# Tuning a minibinder against a bacterial barrel protein

The target is a bacterial protein containing an allene oxide cyclase barrel-like domain. Its site lies mostly on strands, where tryptophans, glycines and aliphatic side chains sit among charged residues.

Target sequence, possibly a single domain: MANETLQTPAQGQICRSMAGLGNYNYAADGRSGVAALAGNLRGGVHFRQIGEFRDLGDGRLEGEFEHMFVTEDGSTLRTRDKSWGVAVPGTDYIVGGAAYTVVEGTGEFQDFKGTFRSWGTFAPKEGKAILRYEGQICRPD

Starting binder, 63 residues in three helices and their loops: SYLDMTKEEIEEYSGDKELAESLVIVDEALERYPDAFDPDNPDFEEEMEKALEYLIEVLESKQ

In silico complex, binder last:
């Protein structure tokens, strides 16, 4: 299948599609880890939790993360992320999603900015998560 | 497309049947509230709240 390619710029921007899956594995501390990505960000990522999750009531949770993506050609993308979810009763699972804000990029991501999102299931006590990601980030042409 | 993977394909990808089943439930929430977690949409927080309410209702019915 053909790669999802950069869109033709309409207004002096070059954009990258972000779509795929991530298979997450937590480190022993349960607050950081690595993931293998498929799709447009094919490669790896290191992630870490920033601060503590906040309990918003009714099983709802809010948290913050940082991700450092490294694609197969060695390009990097660093994001600061906000996540929202709900605890699944009777399990340690949290289901929900996150918004990723680009902080910095190198290589094919140099000068890119914007946000993209993910959704899926987190099981940090089991050391696992699976997420879909989707969105678009752009840079000046 | 990675977004079109079936539950069985997701299970094979993740190696975890329970996680794959839970992702399908979250996918259904996003079908209902397609702007959830999309910060480029000005309504995303409202859509996110609705998606989380849906997830609570579905998951509580499974207890």
């Amino acid at each position: 299948m053909a790669n999802e390619t950069l869109q033709t710029p309409a207004q002096g921007q070059i954009c990258r599609s972000m779509a795929g899956l991530g298979n997450y594995n937590y480190a022993a501390d349960g607050r950081s880890g690595v993931a293998a990505l498929a799709g447009n960000l094919r490669g790896g990522v290191h992630f870490r939790q920033i601060g503590e999750f906040r309990d918003l009531g009714d099983g709802r949770l809010e948290g913050e993360f940082e991700h450092m993506f490294v694609t197969e050609d060695g390009s990097t993308l660093r994001t600061r992320d906000k996540s929202w979810g709900v605890a699944v009763p009777g399990t340690d699972y949290i289901v929900g999603g996150a918004a990723y804000t680009v902080v910095e990029g190198t290589g094919e991501f140099q000068d890119f900015k914007g946000t993209f999102r993910s959704w899926g299931t987190f099981a940090p006590k089991e050391g696992k998560a699976i997420l879909r990601y989707e969105g678009q980030i752009c840079r000046p042409d | 497309s990675y977004l079109d993977m079936t539950k069985e394909e997701i299970e094979e990808y993740s190696g975890d049947k329970e996680l794959a089943e839970s992702l399908v439930i979250v996918d259904e929430a996003l079908e209902r509230y397609p702007d959830a977690f999309d910060p480029d949409n000005p309504d995303f927080e409202e859509e996110m709240e609705k998606a989380l309410e849906y997830l609570i209702e579905v998951l509580e019915s499974k207890q």

All structures and outcomes here are computed, not measured. Mutated residues belong to the binder, and their contact partners to the target.

## Candidate 1

D27 hydrogen-bonds to W119 and salt-bridges R132, L52 touches G85, and L59 meets V88 and P89. What do D27N, L52M and L59P do?

Result: The set is computed to be strongly unfavorable, with no reliable pose. Lost charge pairing or a proline distorting helix 3 could be responsible.

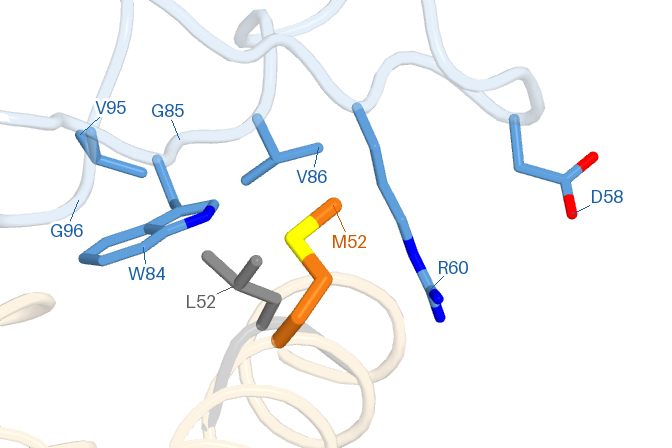
L52M near target G85 and V86, with the old side chain gray, the new orange and target residues blue. Dashes in these pictures mark polar contacts in a single prediction; the description keeps to bonds found in a majority of the models.

## Candidate 2

The binder's A36 backbone bonds to R117, P39 touches A99 and T115, and I56 rests against R60 and V86. How do A36V, P39S and I56K fare?

Result: They are computed to be highly unfavorable, leaving the binder's placement uncertain. Lysine beside target R60 may introduce repulsion.

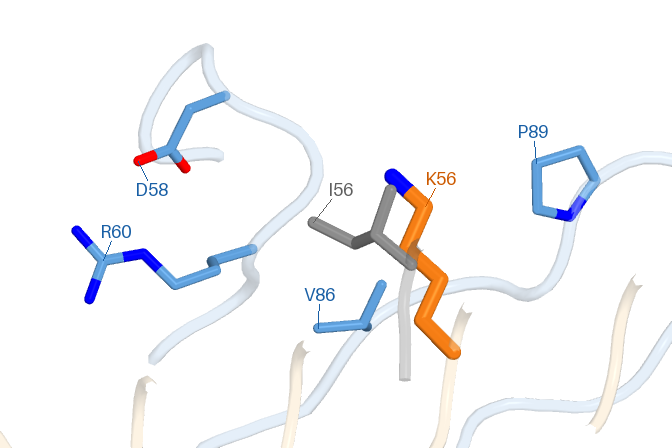
I56K near target R60 and V86.

## Candidate 3

Y13 contacts L21, N23 and I130 and bonds to the target's A36 backbone. P34's backbone bonds to R117, and Q63 touches P89. What follows from Y13T, P34I and Q63L?

Result: The computed effect is strongly unfavorable, and no convincing complex emerges. Losing proline may loosen the binder's central loop.

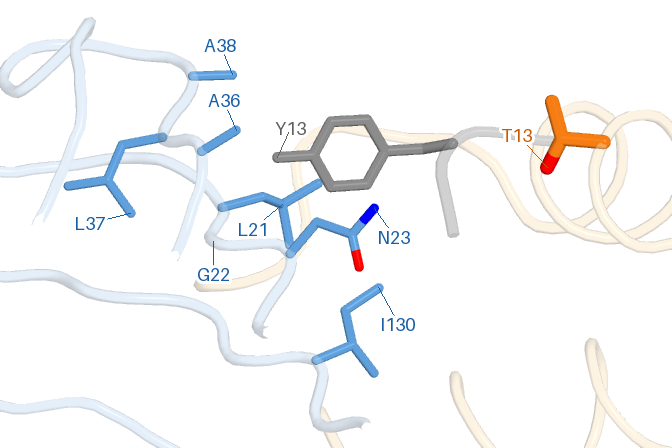
Y13T near target L21, N23 and I130.

## Candidate 4

Y2 contacts G20, A38, G39 and R132; E18 touches Y93; P39 meets A99 and T115; L52 touches G85. What about Y2F, E18M, P39L and L52Q?

Result: This combination is computed to be favorable and becomes the best design so far. F2 has no stable contact, M18 reaches T91 as well as Y93, L39 keeps A99, and Q52 lies against R60 and V86. Improved packing from helices 2 and 3 may outweigh the lost tyrosine contacts, though no mutation can be credited alone.

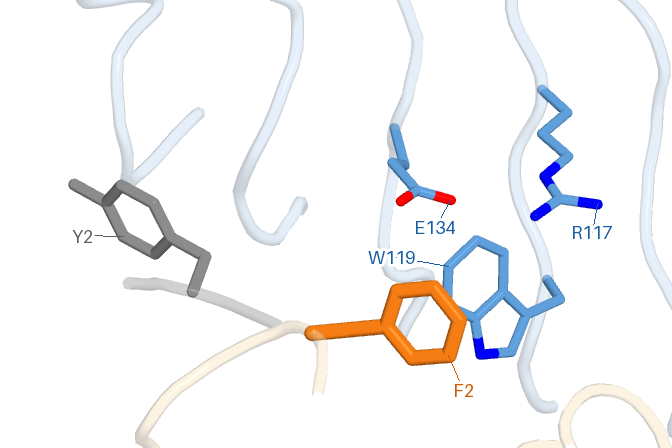
Y2F with target R117, W119 and E134.

## Candidate 5

D16 bonds to Y93 and salt-bridges K128, while M18 touches T91 and Y93. L23 contacts W119, G120, T121 and R132, and I56 meets R60 and V86. How do D16N, M18D, L23F and I56A change Candidate 4?

Result: Together they are computed to be very unfavorable. N16 and A56 only graze the target, and D18 keeps just Y93. F23 adds I130 and L131, apparently too little to offset the lost salt bridge and packing.

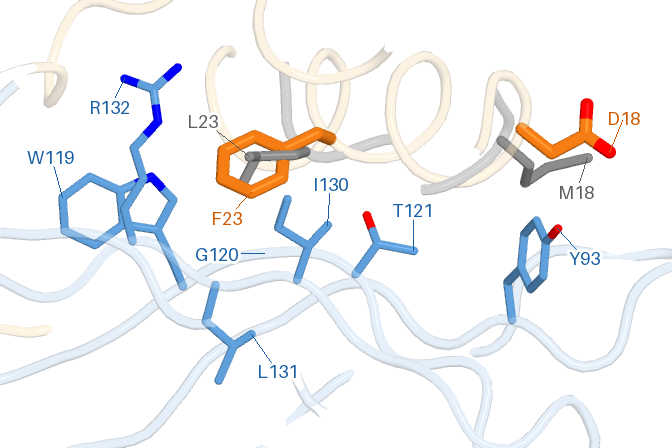
L23F and M18D near target Y93, W119 and I130.

## Candidate 6

V26 sits against V95, W119 and G120, L30 against W119, and L59 against V88. What happens with V26L, L30F and L59Q?

Result: The change is computed to be strongly unfavorable. All three keep their partners, so their contacts do not explain it. Binder D16 and M18 lose some packing, perhaps because larger side chains shift helix 2.

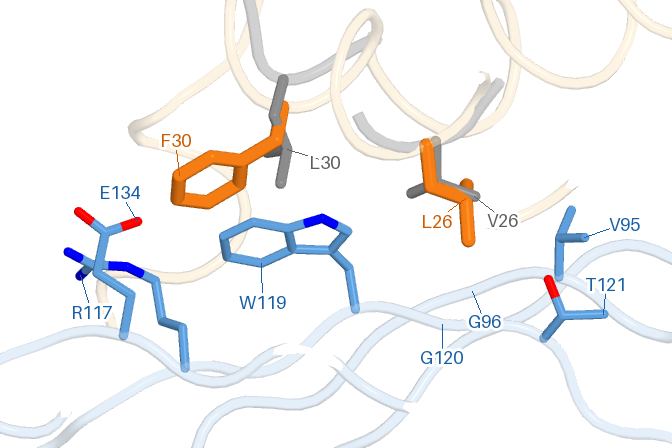
V26L and L30F near target V95, W119 and G120.

## Candidate 7

M5 touches L21, S22 touches T121, and L59 touches V88. What is the effect of M5F, S22A and L59A?

Result: It is computed to be highly unfavorable, without a dependable pose. Alanine may be too short to reach target V88, or phenylalanine may fit poorly beside L21.

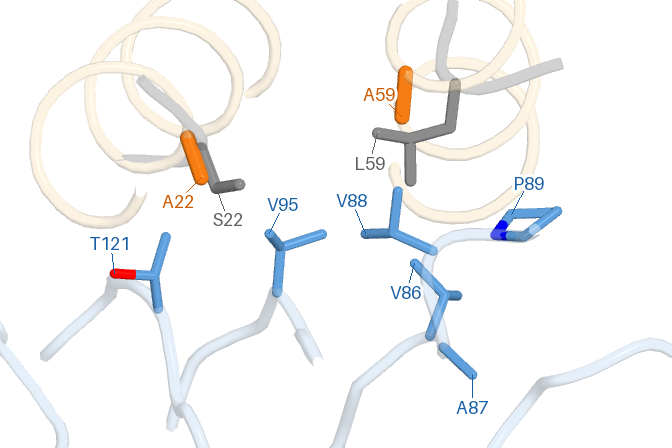
L59A and S22A near target V88 and T121.

## Candidate 8

Y13 meets L21, N23 and I130; V26 meets V95, W119 and G120; P34 bonds to R117; F44 touches W84. How do Y13F, V26Q, P34W and F44Q compare?

Result: These four are computed to be strongly unfavorable, and the interface is unresolved. Polar glutamines probably suit the nonpolar surfaces around the target's tryptophans poorly.

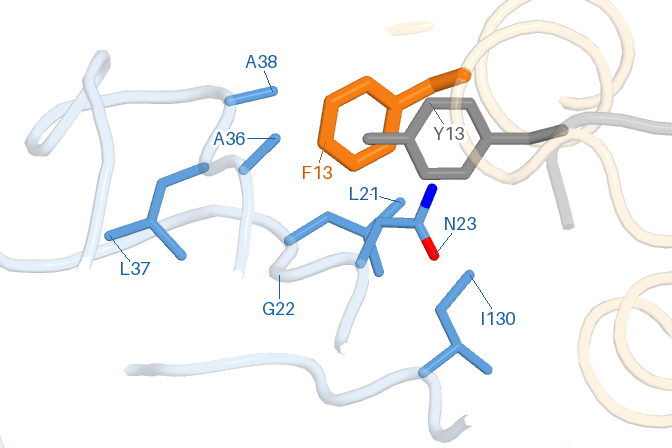
Y13F near target L21, N23 and I130.

## Candidate 9

M5 touches L21, I10 grazes I130 and R132, and L59 meets V88. L19 nestles among Y93, T121 and K128 through I130. What comes of M5H, I10M, L19M and L59E?

Result: The candidate is computed to be very unfavorable, with no trustworthy placement. Histidine and glutamate may weaken hydrophobic contacts at both ends of the binder.

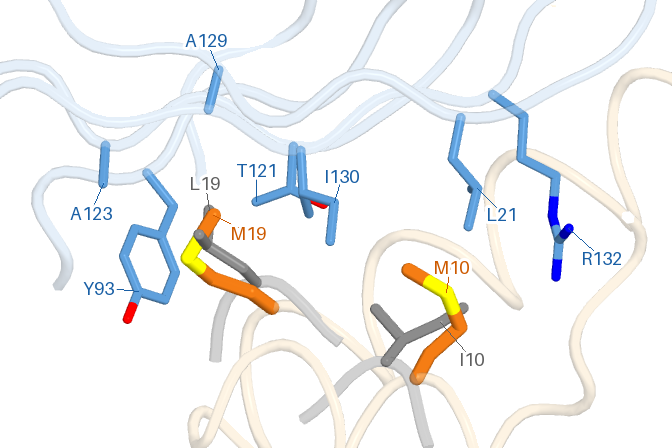
L19M and I10M near target Y93, T121 and I130.

## Candidate 10

V26 and L30 share W119, with V26 also touching V95 and G120, while M48 rests on W84. What do V26A, L30F and M48F bring?

Result: Their computed effect is highly unfavorable, and the pose is uncertain. Alanine may leave a gap while the rigid rings crowd the target's tryptophans.

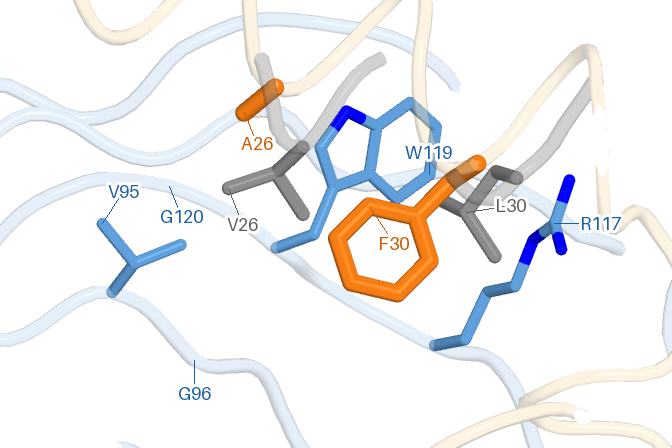
V26A and L30F near target V95 and W119.

## Candidate 11

L3 touches A19 and G20, D27 engages W119 and R132, and binder A36 bonds to R117. How does the design respond to L3F, D27E and A36Q?

Result: The trio is computed to be strongly unfavorable, giving no credible complex. Glutamate preserves the charge, but its extra length may misalign the polar bonds.

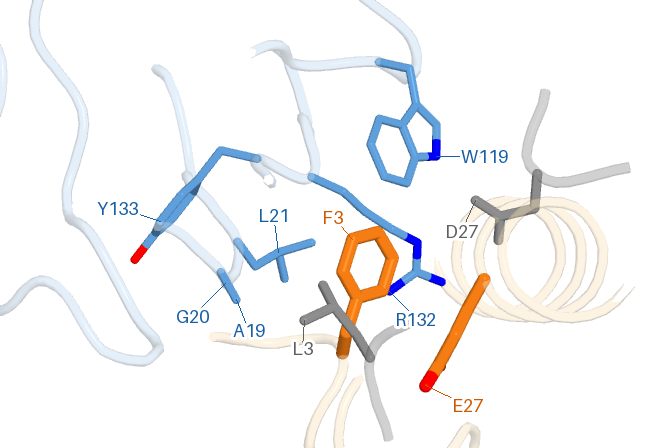
L3F and D27E near target A19, G20, W119 and R132.

## Candidate 12

L3 meets A19 and G20; F37 lies among W84, G96, G97, R117 and W119; D40 bonds to T115. What about L3K, F37S and D40F?

Result: These are computed to be very unfavorable, with no settled pose. Serine probably cannot fill the space the ring occupies over the target's glycines.

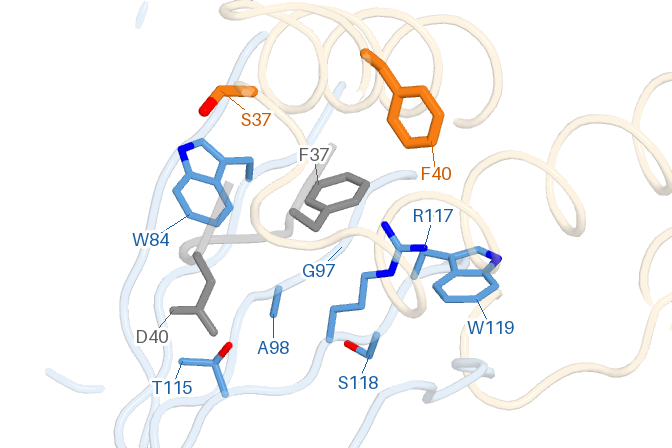
F37S and D40F near target W84, G97, T115 and R117.

## Candidate 13

Y13 touches L21, N23 and I130; L23 contacts W119, G120, T121 and R132; M48 rests on W84. What do Y13I, L23V and M48K do?

Result: They are computed to be favorable, and this becomes the best design so far. I13 keeps N23 and I130, while V23 touches G120 and I130 and retains the backbone bond to T121. K48 stays against W84 and adds a salt bridge to E62. Lysine plausibly suits this spot by offering both a hydrocarbon stem and a charged tip, although its contribution is not isolated.

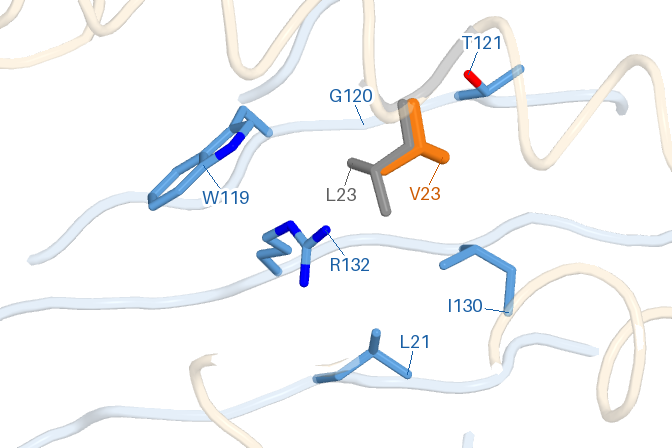
L23V near target G120, T121 and I130.

## Candidate 14

V23 contacts G120, T121 and I130; V26 meets V95, W119 and G120; D40 bonds to T115. How do V23F, V26M and D40E change Candidate 13?

Result: The set is computed to be roughly neutral and is not kept. F23 adds L131 and R132, and M26 adds G96, but E40 only brushes G114 and T115. Gains and losses may cancel.

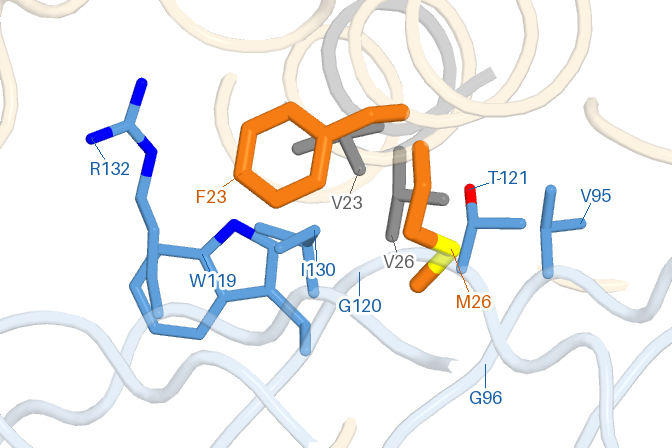
V23F and V26M near target G96, W119 and I130.

## Candidate 15

L3 grazes A19, G20 and R132; M18 touches T91 and Y93; F37 contacts W84, G96 through A98, R117 and W119. What follows from L3A, M18S and F37L?

Result: This is computed to be unfavorable. A3 remains peripheral, S18 loses T91, and L37 loses G96 and W119. The smaller side chains probably cover the site less fully.

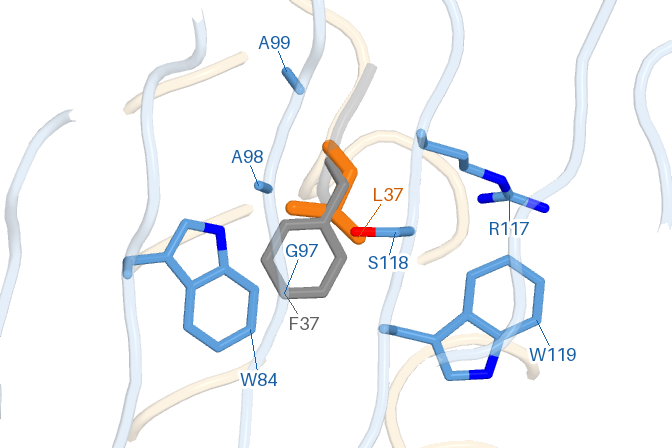
F37L near target W84, G97, R117 and W119.

## Candidate 16

D27 engages W119 and R132, F44 skims W84, and K48 contacts E62 and W84. How do D27E, F44I and K48R fare?

Result: Though chemically conservative, they are computed to be strongly unfavorable, with no reliable pose. As in Candidate 11, glutamate may be too long at position 27, but the accompanying mutations could also matter.

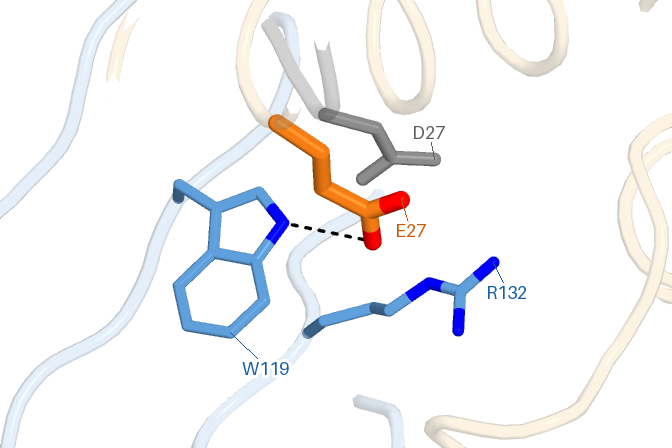
D27E near target W119 and R132.

## What the target wants

The best design overall is Candidate 13, computed to be far more favorable than the start. It carries Y2F, Y13I, E18M, L23V, P39L, M48K and L52Q.

Final sequence: SFLDMTKEEIEEISGDKMLAESVVIVDEALERYPDAFDLDNPDFEEEKEKAQEYLIEVLESKQ

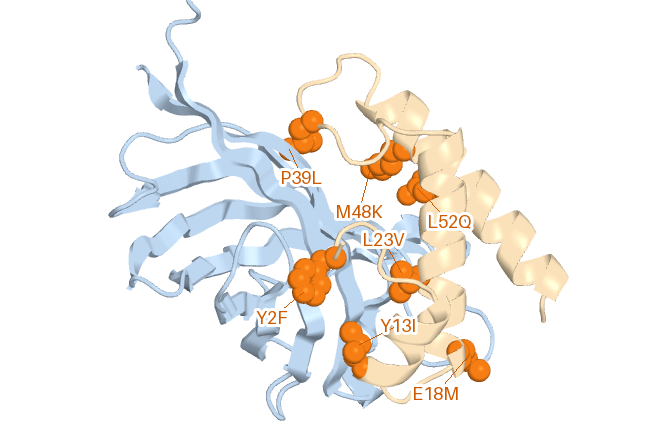
The final complex, with the target pale blue, the binder pale orange and mutated side chains as orange spheres.

Because mutations come in groups, preferences at single positions are inferences. The predictions favor a nonpolar face on binder helix 2: M18 against target T91 and Y93, L19 and V23 against I130, and V26 and L30 against W119. They also favor aromatic F37 between target W84 and W119, with aliphatic L55, I56 and L59 covering target V86 and V88.

Around this core, they favor matched charges: binder D16 with K128, D27 with R132, and K48 with E62. Positions 23 and 26 appear to tolerate some variation in nonpolar size. The predictions argue against shrinking F37, lengthening or neutralizing D27, placing a ring at position 30, or trading I56 and L59 for small, polar or helix-breaking residues.